Client: My target is a serine aminopeptidase S33 domain-containing protein, and I have a 69-residue minibinder design for it. What chemical problem does the site pose?

Consultant: It mixes methionines, leucines and aromatic rings with amides and charged groups, spread over helices and loops. A binder has to cover the greasy parts without stranding polar groups away from water. The structures and binding effects we discuss are all computed, and none has been tested experimentally.

Client: The target sequence is: MVKQIMLVLSALILINTAYAAEQNVTLKTEQGELAGSLLMPANKSETVVLIIAGSGPTDRNGNNTQMTNNALKMVAQHFAKDGIASLRYDKRGVAASAPAAIAEQDLRFEHYVNDATGWITYLQQQHGFKRIFVAGHSEGSLVGMMATAKSSSAGFISIAGLGRSGDVVLKEQLASNPAVFEQSEPIIDKLVVGETVDNVNPLLNALFRPSIQPYLMSWIKYDPAKEIKRLSVPVLIVQGTTDIQVKEVDAKALSAAYPKAKLVIIEGMNHVLKDAPKERMANFATYMQPDTPLSESLMPAMTSFIKANESL

The starting binder is: MTEEEFLKKLEELFMNGFTEGVDEALEMIKEMGFDDELTKKIIEILEKAKKGEATEEEKEQLMAFVYGV

A model of the two together, with the target as the first chain:
């Protein structure tokens, strides 16, 4: 009788400690609830990192329905091993945040910035963290730096973030196909000056369908090199040399715009934060490799930066 | 068969709305001989496109592969 009671109590204690490591959390917004994961280290932490995913239907782990890489999940797990808490969330309209969707024609880049700001406030008020770092991956870098500028954050980390406005980057990416570029450039130029284009060639709908254009305008309006200048906190800029989506020139533009930032260039790291060659097929193959580890130098750089800036 | 030649073929498919050349693209990628999950996904999307069944999301994935967007 006593032995069975003690066995049951021991099992309950083990179950409770396992669930205490990662917690599902929600942020209430005017347009629905956003879902996230708060991952706590084994020891109590006064420091948390808000991890912001990149563009498209990319979930809190860095995945979508077509590609599973787990890059942001692994980043969170490594932070926990280093004694640092993290929160990663599904952007509105994605995965468990699908109920918070805004219709495509009404969605603006500022919705993502406000959501990130809301999560920073949530971490301060609901969980009492003293130091909140913001880490943005890809498009999440611009979201994160703009949210940091509006909040009391301890520091900012740009991970494979653009350093040039979206119109410049889109033109560069499309220039490899002259036929696509010739039709795209006039559309991009109109969007830059706040004008929409109704007569889009249907073959370009993936990029320029009329319903996405208000979002594109809201995004290309912001120059990351100008936005980073609004920060007054420590900044780390991390960029891989085999990233085929975001180039070293973007990281250098951010570094030039904020000279106090620490710039870390990681040899052989790609856009999903893994070691990969420059060749497109082999590089993109890692986007579907959920168990391939992060590039070895990534987490030491980020953890070292956070720990150097934890002083109060 | 080079990766550059395959990417150029995919760009041609985008410009013609996947109405011709899909079989050639399928032969190209199969001849390259990769056996990873990305290659399987690209083949799956091209097989759907041949039947007119590729979704906008699937076409966007091919475009991201070609242009890095």
């Amino acid at each position: 009788m006593v032995k069975q009671i003690m066995l049951v109590l021991s099992a309950l204690i083990l179950i409770n400690t396992a669930y205490a490591a990662e917690q599902n959390v929600t942020l209430k917004t005017e347009q629905g609830e956003l879902a996230g994961s708060l991952l706590m280290p084994a020891n109590k932490s006064e420091t948390v990192v808000l991890i912001i995913a990149g563009s498209g239907p990319t979930d809190r782990n860095g995945n979508n329905t077509q590609m599973t890489n787990n890059a942001l999940k692994m980043v969170a797990q490594h932070f926990a091993k280093d004694g640092i808490a993290s929160l990663r969330y599904d952007k509105r309209g994605v995965a468990a945040s699908a109920p918070a969707a805004i219709a495509e024609q009404d969605l603006r880049f500022e919705h993502y910035v406000n959501d990130a700001t809301g999560w920073i406030t949530y971490l301060q008020q609901q969980h009492g963290f003293k130091r909140i770092f913001v880490a943005g991956h890809s498009e999440g870098s611009l979201v994160g730096m703009m949210a940091t500028a509006k909040s009391s954050s301890a520091g900012f980390i740009s991970i494979a973030g653009l350093g040039r406005s979206g119109d410049v980057v889109l033109k560069e990416q499309l220039a490899s196909n002259p036929a696509v570029f010739e039709q795209s450039e006039p559309i991009i130029d109109k969007l830059v000056v706040g004008e929409t284009v109704d007569n889009v060639n249907p073959l370009l709908n993936a990029l320029f369908r009329p319903s996405i254009q208000p979002y594109l305008m809201s995004w290309i309006k912001y120059d990351p090199a100008k936005e980073i200048k609004r920060l007054s906190v420590p900044v780390l800029i991390v960029q891989g040399t085999t990233d085929i989506q975001v180039k070293e020139v973007d990281a250098k533009a951010l570094s030039a715009a904020y000279p106090k930032a620490k710039l870390v260039i990681i040899e052989g790291m790609n856009h999903v934060l893994k070691d990969a060659p420059k060749e497109r097929m082999a590089n993109f193959a890692t986007y579907m490799q959920p168990d391939t580890p992060l590039s070895e130098s990534l987490m030491p750089a980020m953890t070292s930066f956070i720990k150097a800036n934890e002083s109060l | 068969m080079t990766e550059e030649e395959f990417l150029k073929k995919l760009e041609e498919l985008f410009m013609n709305g996947f109405t011709e050349g899909v079989d050639e693209a399928l032969e190209m990628i199969k001849e390259m001989g990769f056996d990873d999950e990305l290659t399987k996904k690209i083949i799956e999307i091209l097989e759907k496109a041949k039947k007119g069944e590729a979704t906008e999301e699937e076409k966007e994935q091919l475009m991201a592969f070609v242009y890095g967007v």

For the first round, is it true, as my colleague thinks, that L7M with F14Y is predicted to weaken binding?

Consultant: No, predicted binding is comparable, so the start remains the parent sequence. In the binder's first helix, M7 keeps the contact with target R280 and adds M281, while Y14 hydrogen-bonds to the backbone of target L203, which F14 only grazed. Losses elsewhere, including binder E60's salt bridge to target R209, may cancel those gains.

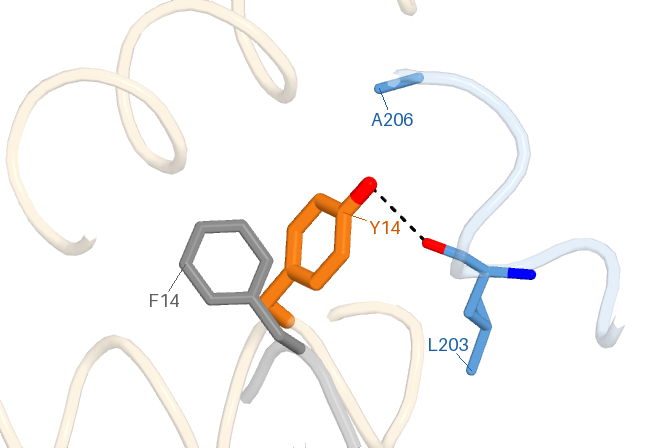
F14Y is shown near target L203 and A206, with the old side chain gray, the new one orange and target residues blue. The close-ups each come from a single predicted structure, whose polar contacts are dashed; some don't hold up in repeat predictions, and the text doesn't count them.

Client: Weaker or stronger in the predictions: the binder with E37G?

Consultant: Weaker, so it is dropped. E37, in the binder's third helix, rests against target M288, and the variant has no reliable modelled placement. Glycine removes that side chain and tends to loosen helices, either of which could be responsible.

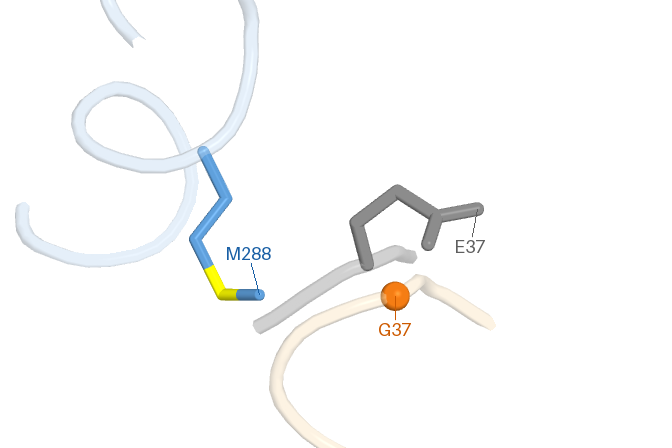
E37G is shown with target M288.

Client: Pick the word for predicted binding with F14Y, L38I and F65Y together: stronger or weaker?

Consultant: Weaker, and the parent stays. Binder L38 lies against target F284, A285 and M288, and binder F65 against R280, M281 and F284. The variant's placement is too uncertain to read new contacts. F14Y was tolerated alongside L7M, so I suspect the altered branching at 38 or the added hydroxyl at 65, but neither is isolated.

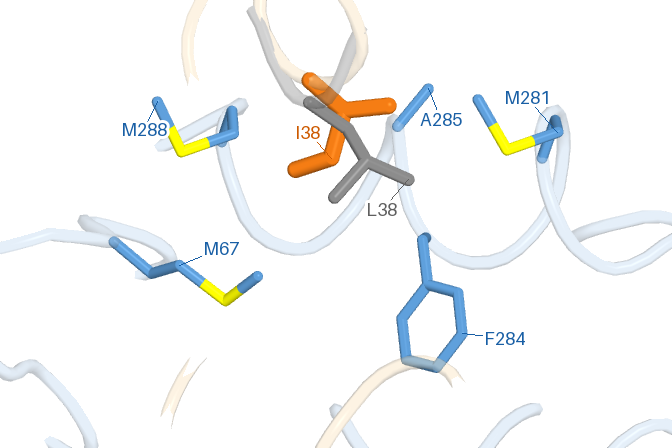
L38I is shown with target M67, M281, F284, A285 and M288.

Client: Say we put Y67S into the binder. Predicted gain, loss, or no real change?

Consultant: A predicted loss, so tyrosine stays. From the binder's fourth helix, Y67 touches target L174 and N177 and hydrogen-bonds to the latter. The variant gives no dependable binding arrangement, but serine is presumably too short to cover the leucine or reach the amide.

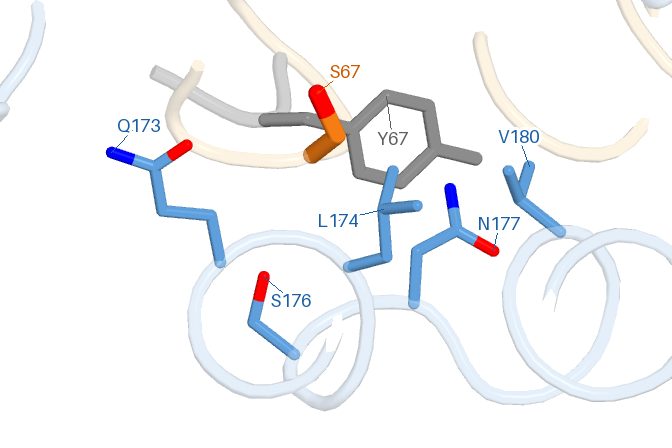
Y67S is shown with target Q173, L174, S176, N177 and V180.

Client: Would E57Q with E58D be a predicted gain or loss?

Consultant: A predicted gain, and the pair enters the parent sequence. Binder E57, in the fourth helix, hydrogen-bonds to target T65. Q57 keeps that bond and also bonds to and rests against Q66. An amide can both donate and accept hydrogen bonds, which may suit this polar loop. Neither residue at 58 makes a lasting contact here, though it could contribute indirectly.

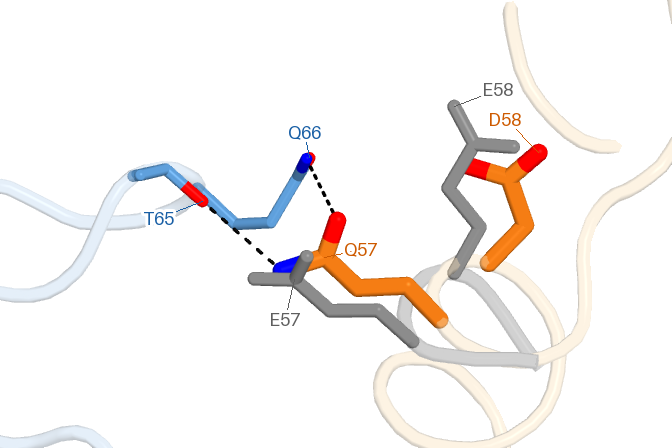
E57Q and E58D are shown with target T65 and Q66.

Client: My colleague expects Q61F to bind more poorly than the parent sequence. Do the predictions agree?

Consultant: No, it is predicted to bind far more strongly, and it is carried forward. Binder Q61 touches only target Q66, whereas F61 also reaches M67, F284 and M288. Binder I42 loses its contact with target M281, but setting a nonpolar ring among methionines and another ring probably more than repays that.

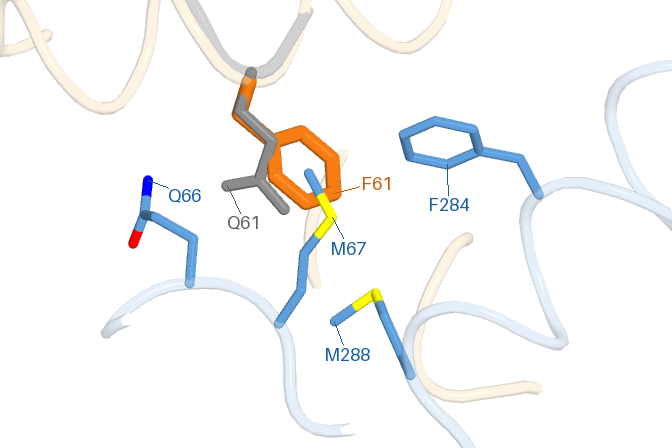
Q61F is shown with target Q66, M67, F284 and M288.

Client: Is the binder with E3A, E56Y and E60D expected to be weaker or stronger?

Consultant: Much weaker in the predictions, so all three are discarded. Binder E3 hydrogen-bonds to the backbone of target R280 and M281, which alanine's side chain cannot do. The shorter D60 loses the salt bridge to target R209, although Y56 gains a hydrogen bond to that arginine and contact with A206. Two polar anchors go at once, so the blame cannot be divided.

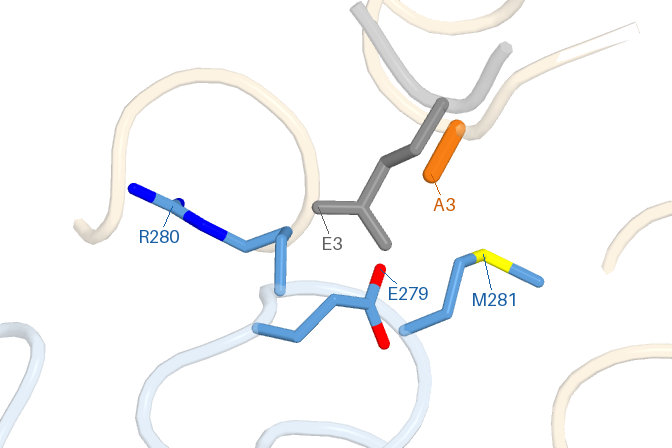
E3A is shown with target E279, R280 and M281.

Client: Choose a word for the modelled binding of E3D with G33F: stronger or weaker?

Consultant: Weaker, so the parent stands. Binder D3 retains both backbone hydrogen bonds but no longer leans on target E279 and R280. Binder position 33 makes no consistent target contact either way. The shorter acid may fit less snugly, or the binder's loop may need glycine's flexibility.

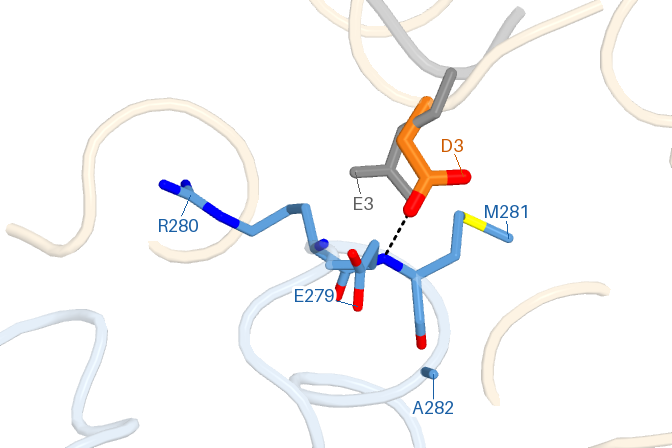
E3D is shown with target E279, R280, M281 and A282.

Client: Suppose we introduce E11D, L38Y and V69I. Is a gain, a loss or no real change predicted?

Consultant: A predicted gain, and all three join the parent sequence. Binder E11 only touches target N177, while D11 adds hydrogen bonds to the backbone of A179 and V180. A short carboxylate suits the exposed backbone NH groups at the start of a helix. Binder Y38 trades target M281 and A285 for Y287, keeping F284 and M288, which binder F61 now leaves. At the binder's tail, the larger I69 adds target L170 to Q173 and L207. No single substitution can take the credit.

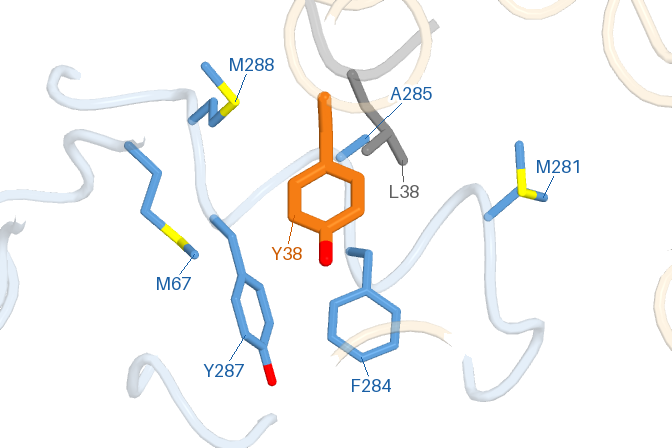
L38Y is shown with target M67, M281, F284, A285, Y287 and M288.

Client: Would E3N, Y67L and G68F together be a modelled gain or loss?

Consultant: A large predicted loss, and none is kept. Binder N3 hydrogen-bonds to target E279 instead of the R280 and M281 backbone. Binder L67 keeps target L174 but exchanges V180 for L207. Binder F68 reaches target I244, Q245, R280 and F284, yet loses glycine's backbone bond to Q173. The new ring's contacts apparently do not make up for the combined disruption.

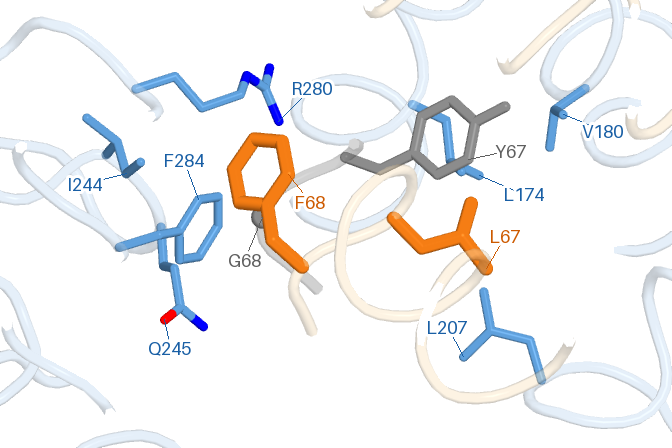
Y67L and G68F are shown with target L174, V180, L207, I244, Q245, R280 and F284.

Client: Is my colleague correct that F61W should bind less well than the parent sequence?

Consultant: Yes, predicted binding is weaker, so F61 stays. Both rings touch target Q66, but with tryptophan the binder loses hydrogen bonds from D58 to target Q66, present in this parent, and from G68 to target Q245. The bulkier ring may nudge the fourth helix out of position.

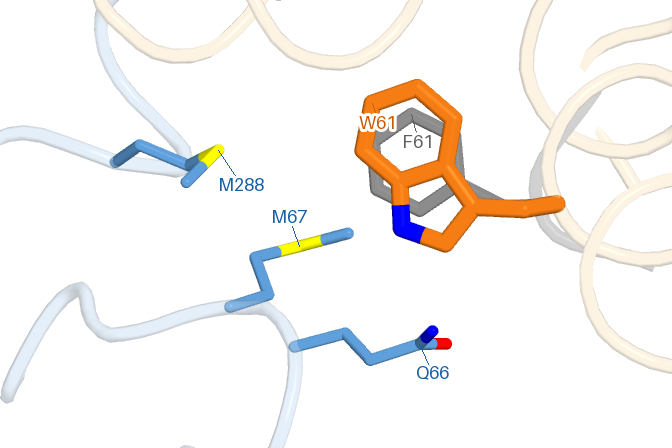
F61W is shown with target Q66, M67 and M288.

Client: Weaker or stronger, as computed: D36S with F65Q?

Consultant: Far weaker in the predictions, so both are dropped. Binder F65 lies against target R280, M281 and F284, with a backbone hydrogen bond to R280, and Q65 retains only F284. In a binder loop, S36 nearly loses D36's contact with target A285. Binder D11's bonds to the target backbone also vanish. Putting an amide into a largely greasy patch is the likelier cause, though this round cannot separate the two.

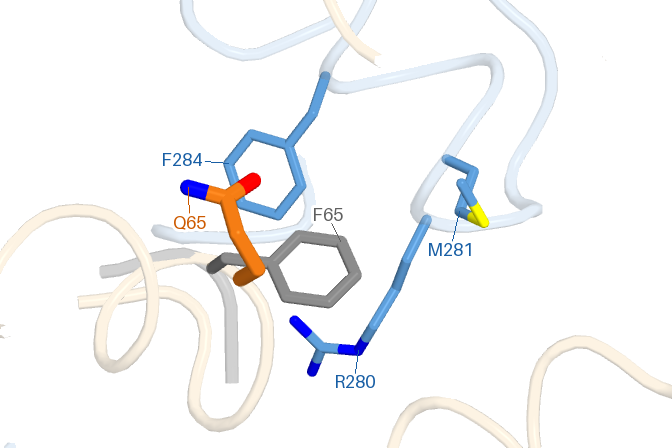
F65Q is shown with target R280, M281 and F284.

Client: Which word fits predicted binding for E3Q with A64D: stronger or weaker?

Consultant: Neither; it is predicted to be about equal, and the parent is unchanged. Binder Q3 keeps its contact and backbone hydrogen bond with target M281 while letting go of E279 and R280. Binder position 64 only brushes target F284 in both forms. Glutamine has glutamate's length, so reach may matter more than charge at 3, although every variant there carries other substitutions.

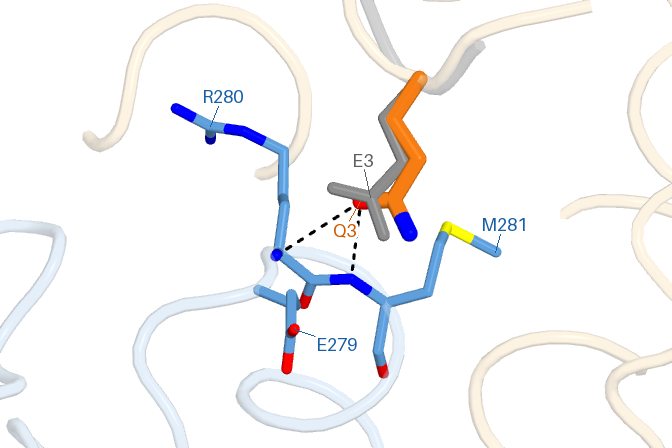
E3Q is shown with target E279, R280 and M281.

Client: Say we make D11E and I69N. Predicted gain, loss, or no real change?

Consultant: A predicted loss, so the parent holds. Binder E11 again touches only target N177, forfeiting the backbone bonds to A179 and V180. Binder N69 loses target L170 and scarcely reaches Q173 and L207. That fits a preference for a short acid at 11 and a hydrophobic residue at 69, without showing which matters more.

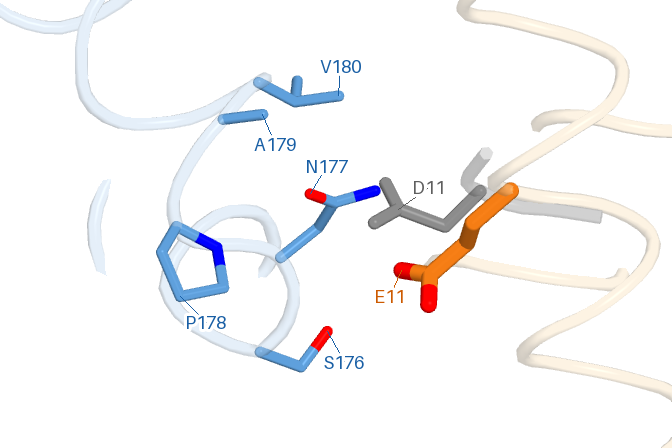
D11E is shown with target S176, N177, P178, A179 and V180.

Client: Would I29S be a gain or a loss in predicted binding?

Consultant: A large predicted loss, and it is not kept. I29, in the binder's second helix, touches target M281, and serine makes no lasting contact. More distant contacts also go, including binder F14 with target V180, so isoleucine may support the binder's own fold too.

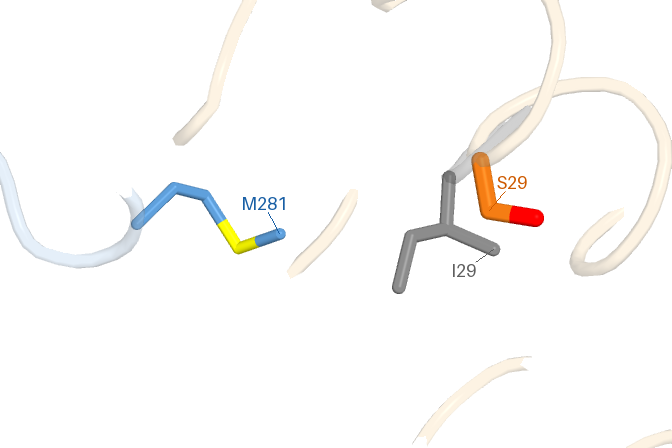
I29S is shown with target M281.

Client: Which design comes out best overall?

Consultant: The parent sequence from round nine, carrying E11D, L38Y, E57Q, E58D, Q61F and V69I. It is predicted to bind far better than the start, with a confidently modelled interface.

Its sequence is: MTEEEFLKKLDELFMNGFTEGVDEALEMIKEMGFDDEYTKKIIEILEKAKKGEATEQDKEFLMAFVYGI

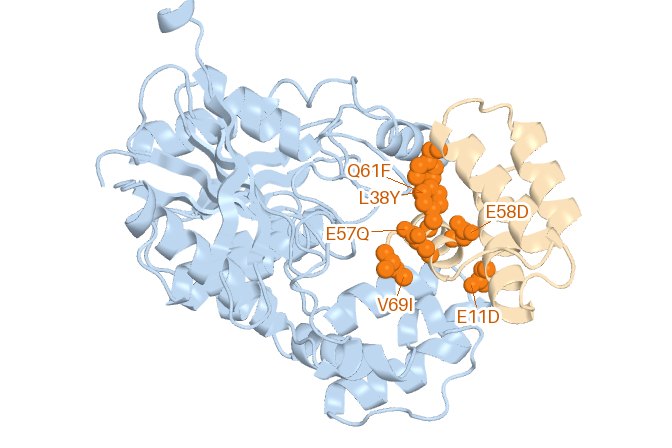
The final complex is shown with the target pale blue, the binder pale orange and side chains that differ from the start as orange spheres.

Client: So what does this target want from a binder?

Consultant: The predictions favor nonpolar cover for target M281, F284 and M288, supplied by binder I29, F65 and Y38. They favor phenylalanine over glutamine or tryptophan at binder 61, beside target Q66. Across the site, they favor binder Y67 against target L174, and a hydrophobic residue at 69 against L170 and L207.

Among the binder's polar positions, they favor glutamate or glutamine at 3 for the target backbone at M281, aspartate at 11 for the backbone at A179 and V180, Q57 and D58 by target T65 and Q66, and E60 facing target R209. Many of these preferences come from combined substitutions and remain tentative. The predictions discourage serine at binder 29 or 67 and glycine at 37 and, less certainly, a polar residue at 65 or 69, a shorter side chain at 3, or replacing glycine at 33 or 68 with a ring.